Target, a phospholipase from Catenulisporales: MSHAHTHHHYGPSSTASVVLDIGGDIGALILQSDASHLGREIEISPVSRQGEPASVRTHSMVRERHTTPPTYDAVYPDLREGEYVIWHAQDTPAGTVTITGGEISIYTFA

Starting binder, a nanobody (VHH): DVQLVESGGGLVQPGGSLRLSCAASGFTISTYTVGWFRQAPGKEREFIGAIGRRYGLLYYAISERGRFTISRDNSKNTLYLQMNSLRPEDTAVYYCAAKKGPGGEPDLEDEYDYWGQGTLVTVSS

Predicted starting complex, target first:
């Protein structure tokens, strides 16, 4: 069975529409934050499995969303499904989140 | 040795049309998010639009809706920008760029790993 995919619209930024192109084994993450983190890049990585290098982190920037009321989120629009570690600055784990293909996952960054 | 080479720029009169090309080598264009930016004299580089790597979703800058169309020809490994109803304020160097990894939003230039050298478009009567 082929995987369906959908376009999902998440609040516009100042320069472009925020569109999530999810489906099949591709999901999205909305990492909710606040104005104090505006402009910071938040790194994530797959939870390592034995033998897998802890090498390449994916990042996204906390940006203001022109929602009502405004929100401050980092959006990862095209993640392969799996479990991810959310990192604080200084390489300290903040927590984990599971990304499910075809779905939008939400993580609140403290 | 990833390369992106823009072509098709030139002088065009207001109201005219122009099609830019971006030939990719060293990678398969459909496996990256690829997009167009431009930089007018004295201004910051700005996002025009992009096409996504998986499902080919088109992303356009809010300001560019309706006049510009992005397309991709996978058989030629080439990205295109069709520009219609050109105005003098469209005068800029136009760049194509490719974004390798997941994450990050496609309108942010710092997310792009590879850049072409640019092609100049001048809109003048």

The site consisted of loops and short strands. The binder's CDR2 lay along the target's Val19 to Ile26 stretch and reached Asp78, while CDR3 met the target's His59, Arg63, Arg65, Val75 and Asp78. Numbering is sequential along each chain and follows no antibody scheme. All structures and binding effects described here were computed, and none was measured in a laboratory. Each candidate was built on the best design so far, called the working design.

The first candidate combined G104E and L108V in CDR3. Gly104 had formed a backbone-to-backbone hydrogen bond with target His59, and Leu108 had rested against target Arg63. The pair was predicted to be highly detrimental to binding. No reliable pose emerged, so the cause was uncertain, but such a close backbone approach may leave little room for a side chain.

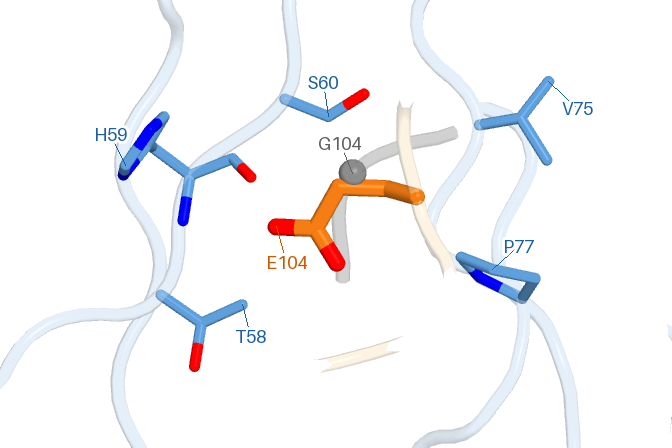
G104E near target His59, Ser60 and Val75, with the old side chain gray, the new one orange and target residues blue. In every panel, a dashed line is a polar contact in that particular model; the text follows the consensus of the predictions, so the two can differ.

Next came P102V and E105F. Pro102 had touched target Asp78, while Glu105 had formed salt bridges with target Arg63 and Arg65. Against the working design, this candidate likely lost heavily on binding, and it could not be placed with confidence. Phenylalanine cannot balance two arginines, which offered one explanation.

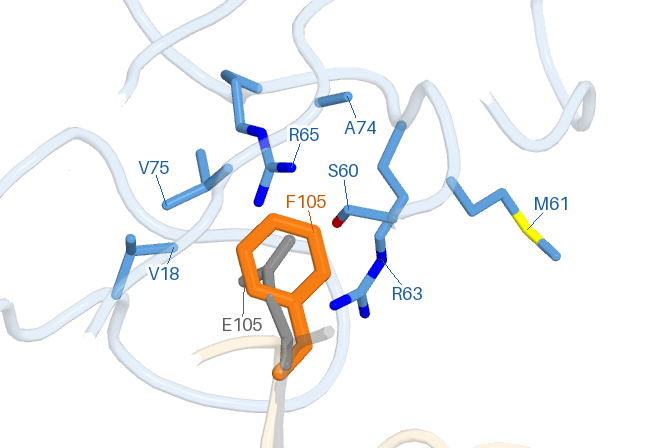
E105F laid onto the earlier pose, near target Arg63, Arg65 and Val75.

Y55T and G104Y changed both loops. Tyr55 had hydrogen-bonded to the backbone of target Gly23, and Gly104 to that of target His59. Predicted binding deteriorated sharply, leaving no dependable pose. Threonine may have been too short to reach, or the new tyrosine too bulky to fit.

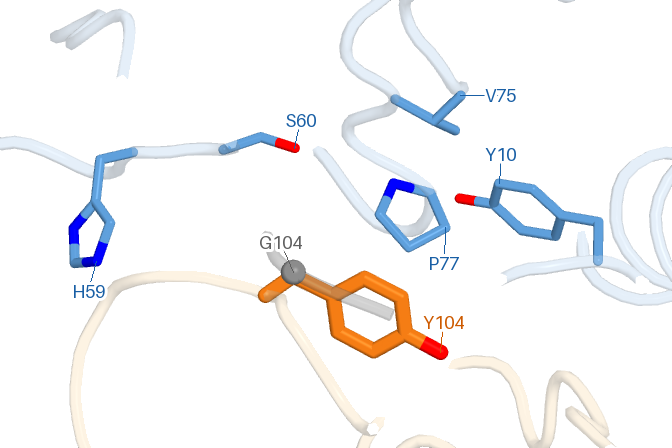
G104Y beside target Tyr10, His59 and Pro77.

R53G and D107N each removed a charge. Arg53 had paired with target Asp78, and Asp107 with target Arg63. Together the replacements were predicted to harm binding. In a shifted pose, Gly53 made no lasting contact, while Asn107 bonded to the backbone of target Ala16 and touched Val18. These contacts apparently did not repay two lost salt bridges.

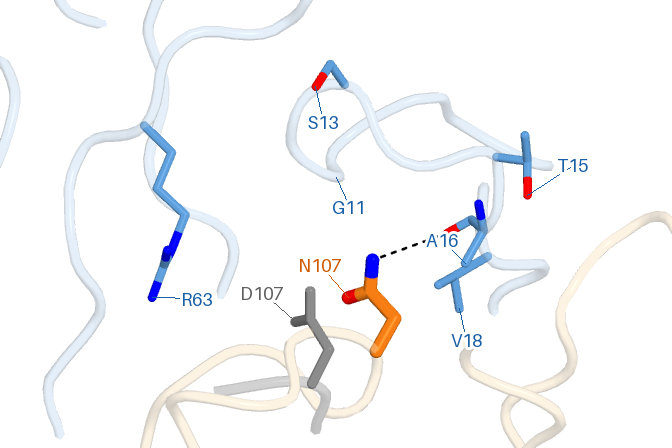
D107N among target Ala16, Val18 and Arg63.

L57A shortened a leucine lying against target Val19 and Asp21, while E105F replaced the glutamate paired with the target's arginines. This candidate likely lost by a wide margin. Its placement was unresolved, though a smaller contact surface and the missing charge could both have mattered.

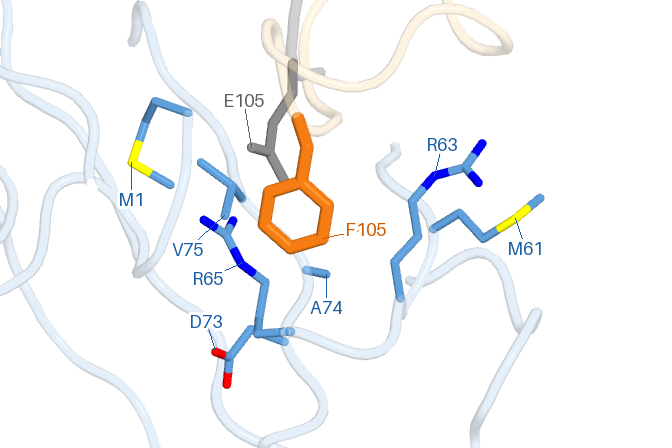
E105F with target Met61, Arg63 and Arg65.

P102Y and E105W put aromatic rings where proline had met target Asp78 and glutamate had met Arg63 and Arg65. Modelled binding fell steeply, and no trustworthy pose was found. Tryptophan, like phenylalanine, offers surface but no negative charge, a possible reason for the loss.

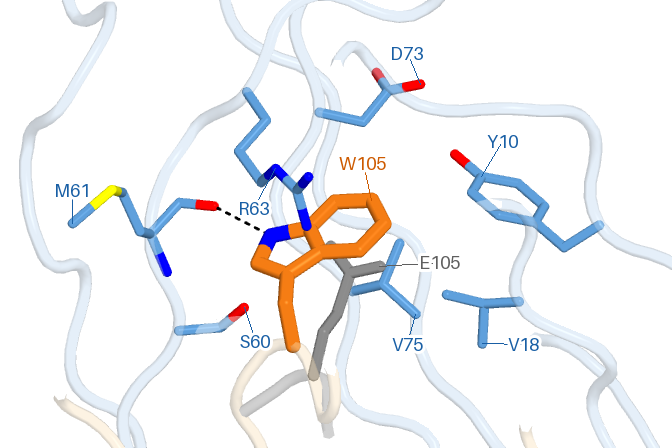
E105W near target Met61, Arg63 and Val75.

Another candidate carried R53L and G104T, altering the salt bridge partner of target Asp78 and the glycine bonded to target His59. The combination was predicted to be very damaging and gave no settled pose. Leucine cannot pair with an acid, and branched threonine may have crowded the backbone contact.

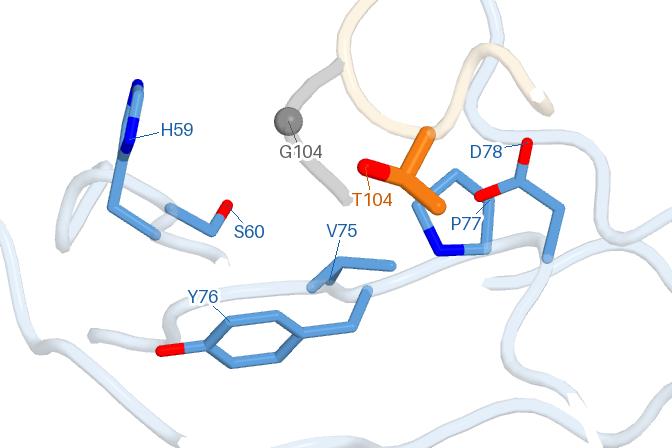
G104T laid onto the earlier pose, beside target His59, Val75 and Pro77.

E105F and L108D replaced two residues that had both leaned on target Arg63. Against the working design, the pair likely lost badly. Without a credible pose the details were unknown, but an acid at position 108 seemed unable to stand in for the one at 105.

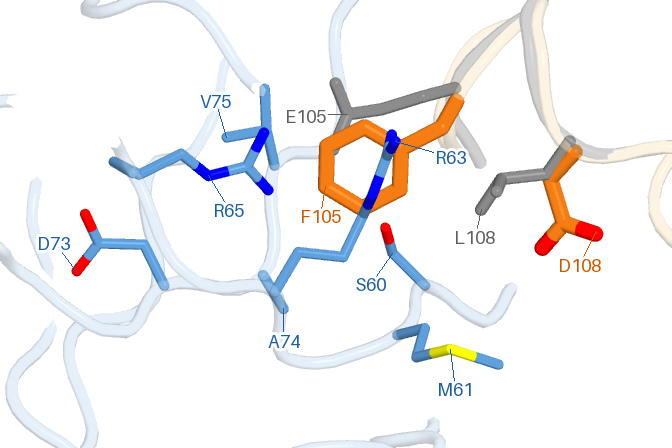
E105F and L108D laid onto the earlier pose, near target Met61, Arg63 and Arg65.

R54V was then paired with E105F. Arg54 had touched target Ile26 near the like-charged Arg80, and Glu105 had bridged target Arg63 and Arg65. Computed binding deteriorated greatly, with no clear placement. Any relief of repulsion at position 54 was apparently too small to offset what was lost.

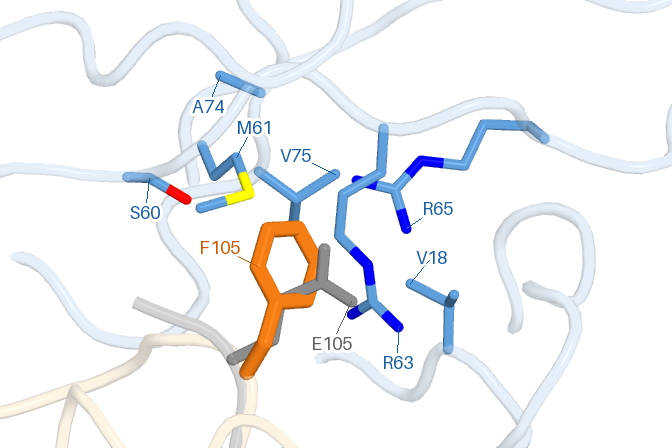
E105F laid onto the earlier pose, among target Val18, Arg63 and Arg65.

R53G and D107F removed the side chains that had formed salt bridges with target Asp78 and Arg63, respectively. The pair was predicted to be roughly neutral for binding and was not kept. The binder adopted a different pose, with Gly53 grazing Asp78 and Phe107 nestled against target Tyr10, Val18 and Pro77. Alongside Gly53, phenylalanine thus fared better than asparagine had, perhaps because nonpolar contact compensated for the lost charges.

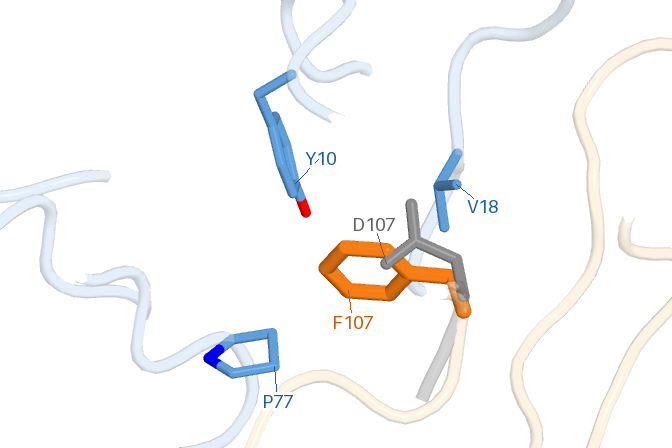
D107F with target Tyr10, Val18 and Pro77, the old binder laid onto the new pose.

L57R and Y59H both lay in CDR2. Leu57 had touched target Val19 and Asp21, and Tyr59 had touched Val19. Against the working design, this candidate likely won on binding. Arg57 formed a salt bridge with target Asp21 and hydrogen bonds to His8 and the Ile22 backbone, while the binder's His59 retained the Val19 contact. The backbones of binder residues 53 to 55 also gained bonds to Asp21. Giving that acid a positive partner plausibly settled the loop, although neither replacement was tested alone. Both entered the working design.

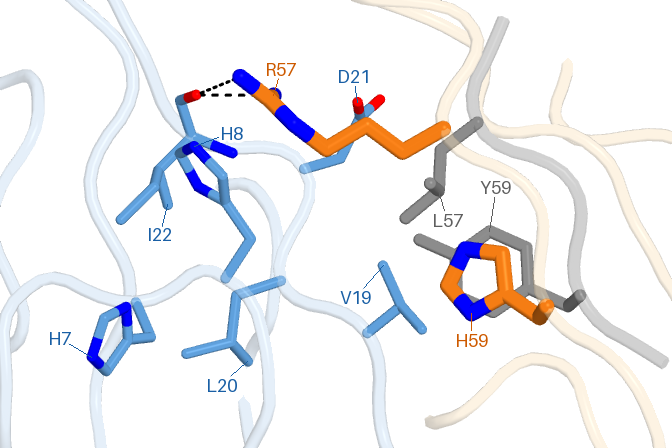
L57R and Y59H beside target His8, Val19, Asp21 and Ile22.

On this background came G52E and Y55N. Gly52 had only brushed target Asp21, whereas Tyr55 had covered Asp21, Ile22, Gly23 and Ile26. Predicted binding dropped sharply, and the pose was indeterminate. Glutamate may have repelled Asp21, and asparagine lacked the ring's broad surface.

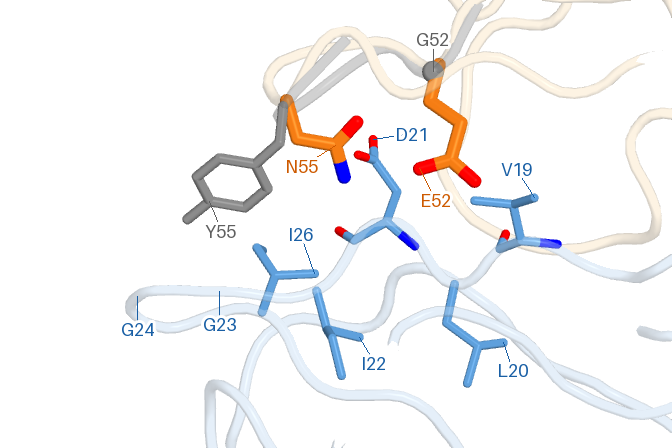
Y55N and G52E laid onto the earlier pose, near target Asp21, Gly23 and Ile26.

G52H and E105Y replaced the glycine beside target Asp21 and the glutamate bridging target Arg63 and Arg65. They were predicted to be strongly detrimental. The pose shifted, with His52 bonding to the backbone of target Val19 and Tyr105 to that of Asp73. Tyr105 still touched both arginines but could not form salt bridges. That loss probably mattered, even though binder Asp110 and Glu111 now paired with Arg63.

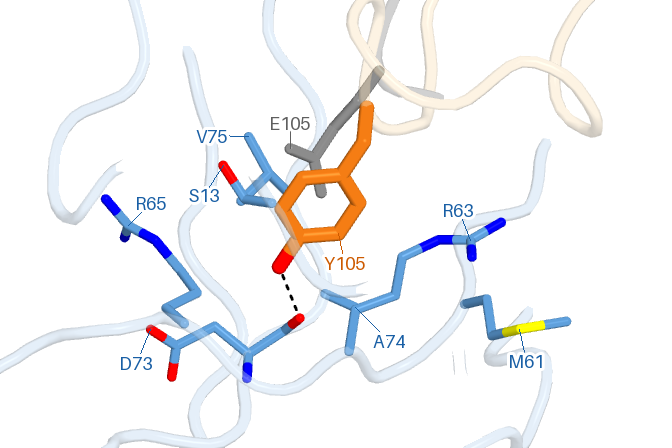
E105Y among target Arg63, Arg65, Asp73 and Val75.

Y55L and D107P were not combined; Y55L came with D107T. Tyr55 had bonded to the backbones of target Gly23 and Gly24, and Asp107 had engaged target Ser13, Thr15 and Arg63. The candidate likely lost heavily, and no firm pose resulted. Removing the tyrosine hydroxyl and the aspartate charge may have loosened both loops.

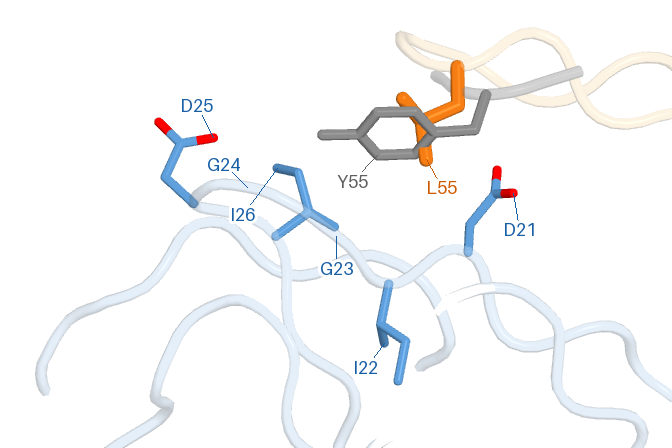
Y55L beside the target stretch from Asp21 to Ile26.

G103L and D107P followed. The Gly103 backbone had bonded to target Asp78, and Asp107 had paired with target Arg63. Expected binding deteriorated severely, with no convincing placement. Both replacements restrict backbone freedom, so CDR3 may have lost its shape as well as a charge.

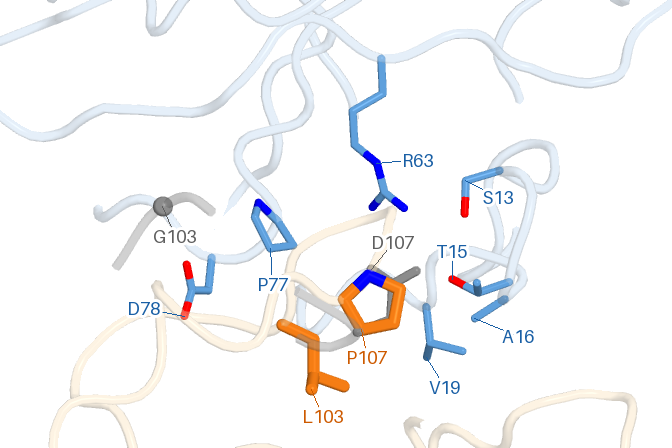
D107P and G103L laid onto the earlier pose, near target Thr15, Arg63 and Asp78.

G52H was also tried with E111N. Gly52 had made slight contact with target Asp21, and Glu111 had sat near the like-charged target Glu41. This pair was predicted to be highly beneficial. His52 bonded to the backbone of target Val19 and fitted against Val19, Asp21 and Pro77. Asn111 only skimmed target His59, and binder Leu108 gained contact with target Met61. Filling space and easing repulsion could both have helped, and their shares could not be separated. The contrast with the earlier G52H candidate pointed to E105Y as the liability there. G52H and E111N joined the working design.

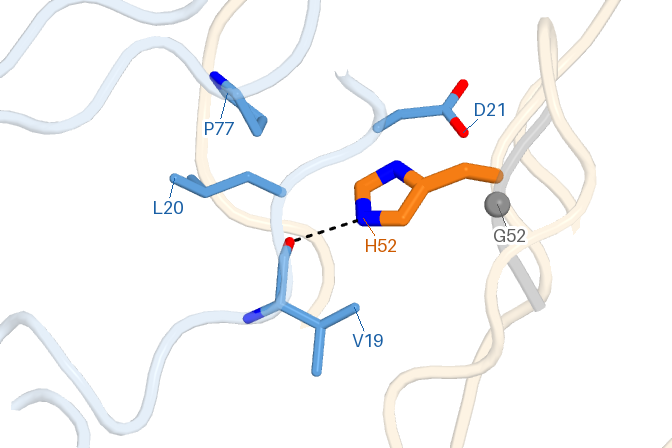
G52H with target Val19, Leu20, Asp21 and Pro77.

R54G was combined with H59Y, which restored the original tyrosine. Arg54 had engaged target Asp21 and Ile26 and formed a salt bridge with Asp25, while binder His59 had touched target Val18 and Val19. Against the working design, the pair likely lost by a large margin. Tyr59 bonded to the backbone of target Ser17, but Gly54 held no stable contact, and His52 and Arg57 lost polar bonds to the target. The disturbance seemed to spread across CDR2.

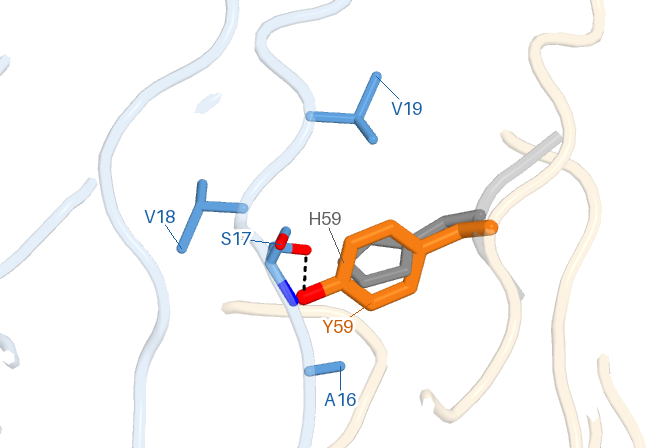
H59Y beside target Ala16, Ser17, Val18 and Val19.

Y55N and H59Y replaced the ring covering target Asp21 to Gly23 and the histidine against target Val18 and Val19. Modelled binding deteriorated greatly. In a shifted pose, Asn55 had no consistent partner, Tyr59 made only glancing contacts, and His52 lost its bond to target Val19. As with the other Tyr55 replacements, losing the ring may have deprived CDR2 of an anchor.

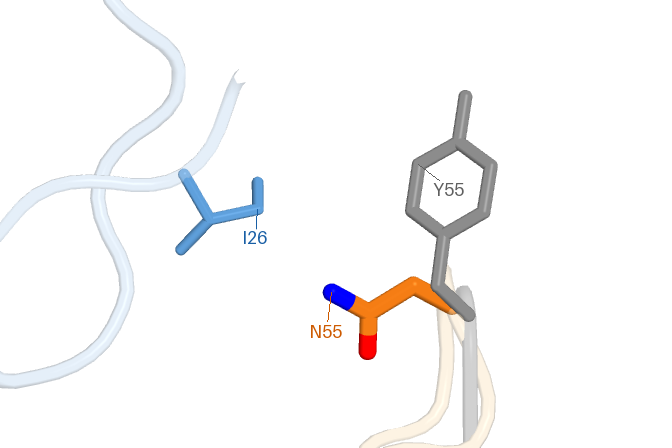
Y55N near target Ile26, the old binder laid onto the new pose.

The best design overall carried G52H, L57R, Y59H and E111N, and was predicted, with a confidently modelled interface, to bind far better than the start.

Final sequence: DVQLVESGGGLVQPGGSLRLSCAASGFTISTYTVGWFRQAPGKEREFIGAIHRRYGRLHYAISERGRFTISRDNSKNTLYLQMNSLRPEDTAVYYCAAKKGPGGEPDLEDNYDYWGQGTLVTVSS

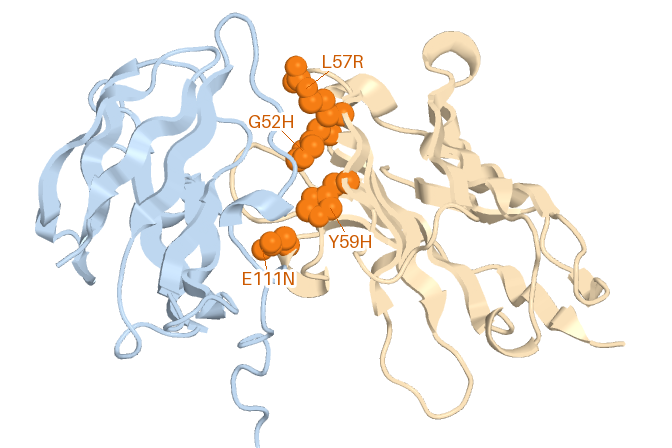
The whole final complex, with the target pale blue, the binder pale orange and side chains that differ from the start as orange spheres.

The predictions favored a CDR2 fitted closely to the target's Val19 to Ile26 stretch. That meant histidine at binder position 52 to fill space and bond to the backbone, arginines at 53, 54 and 57 to pair with target Asp78, Asp25 and Asp21, tyrosine at 55 for its ring and hydroxyl, and histidine at 59 against the target's valines. In CDR3 they favored Pro102, Gly103 and Gly104 for a close approach to target Asp78 and His59, acids at 105 and 107 facing the target's arginine patch, leucine at 108 against Met61, and a neutral residue at 111.

Because replacements came in pairs, these preferences remained inferences. Predicted binding suffered most consistently in candidates that put an aromatic ring at 105, added a side chain at 104 or gave up Tyr55, making those the changes to avoid.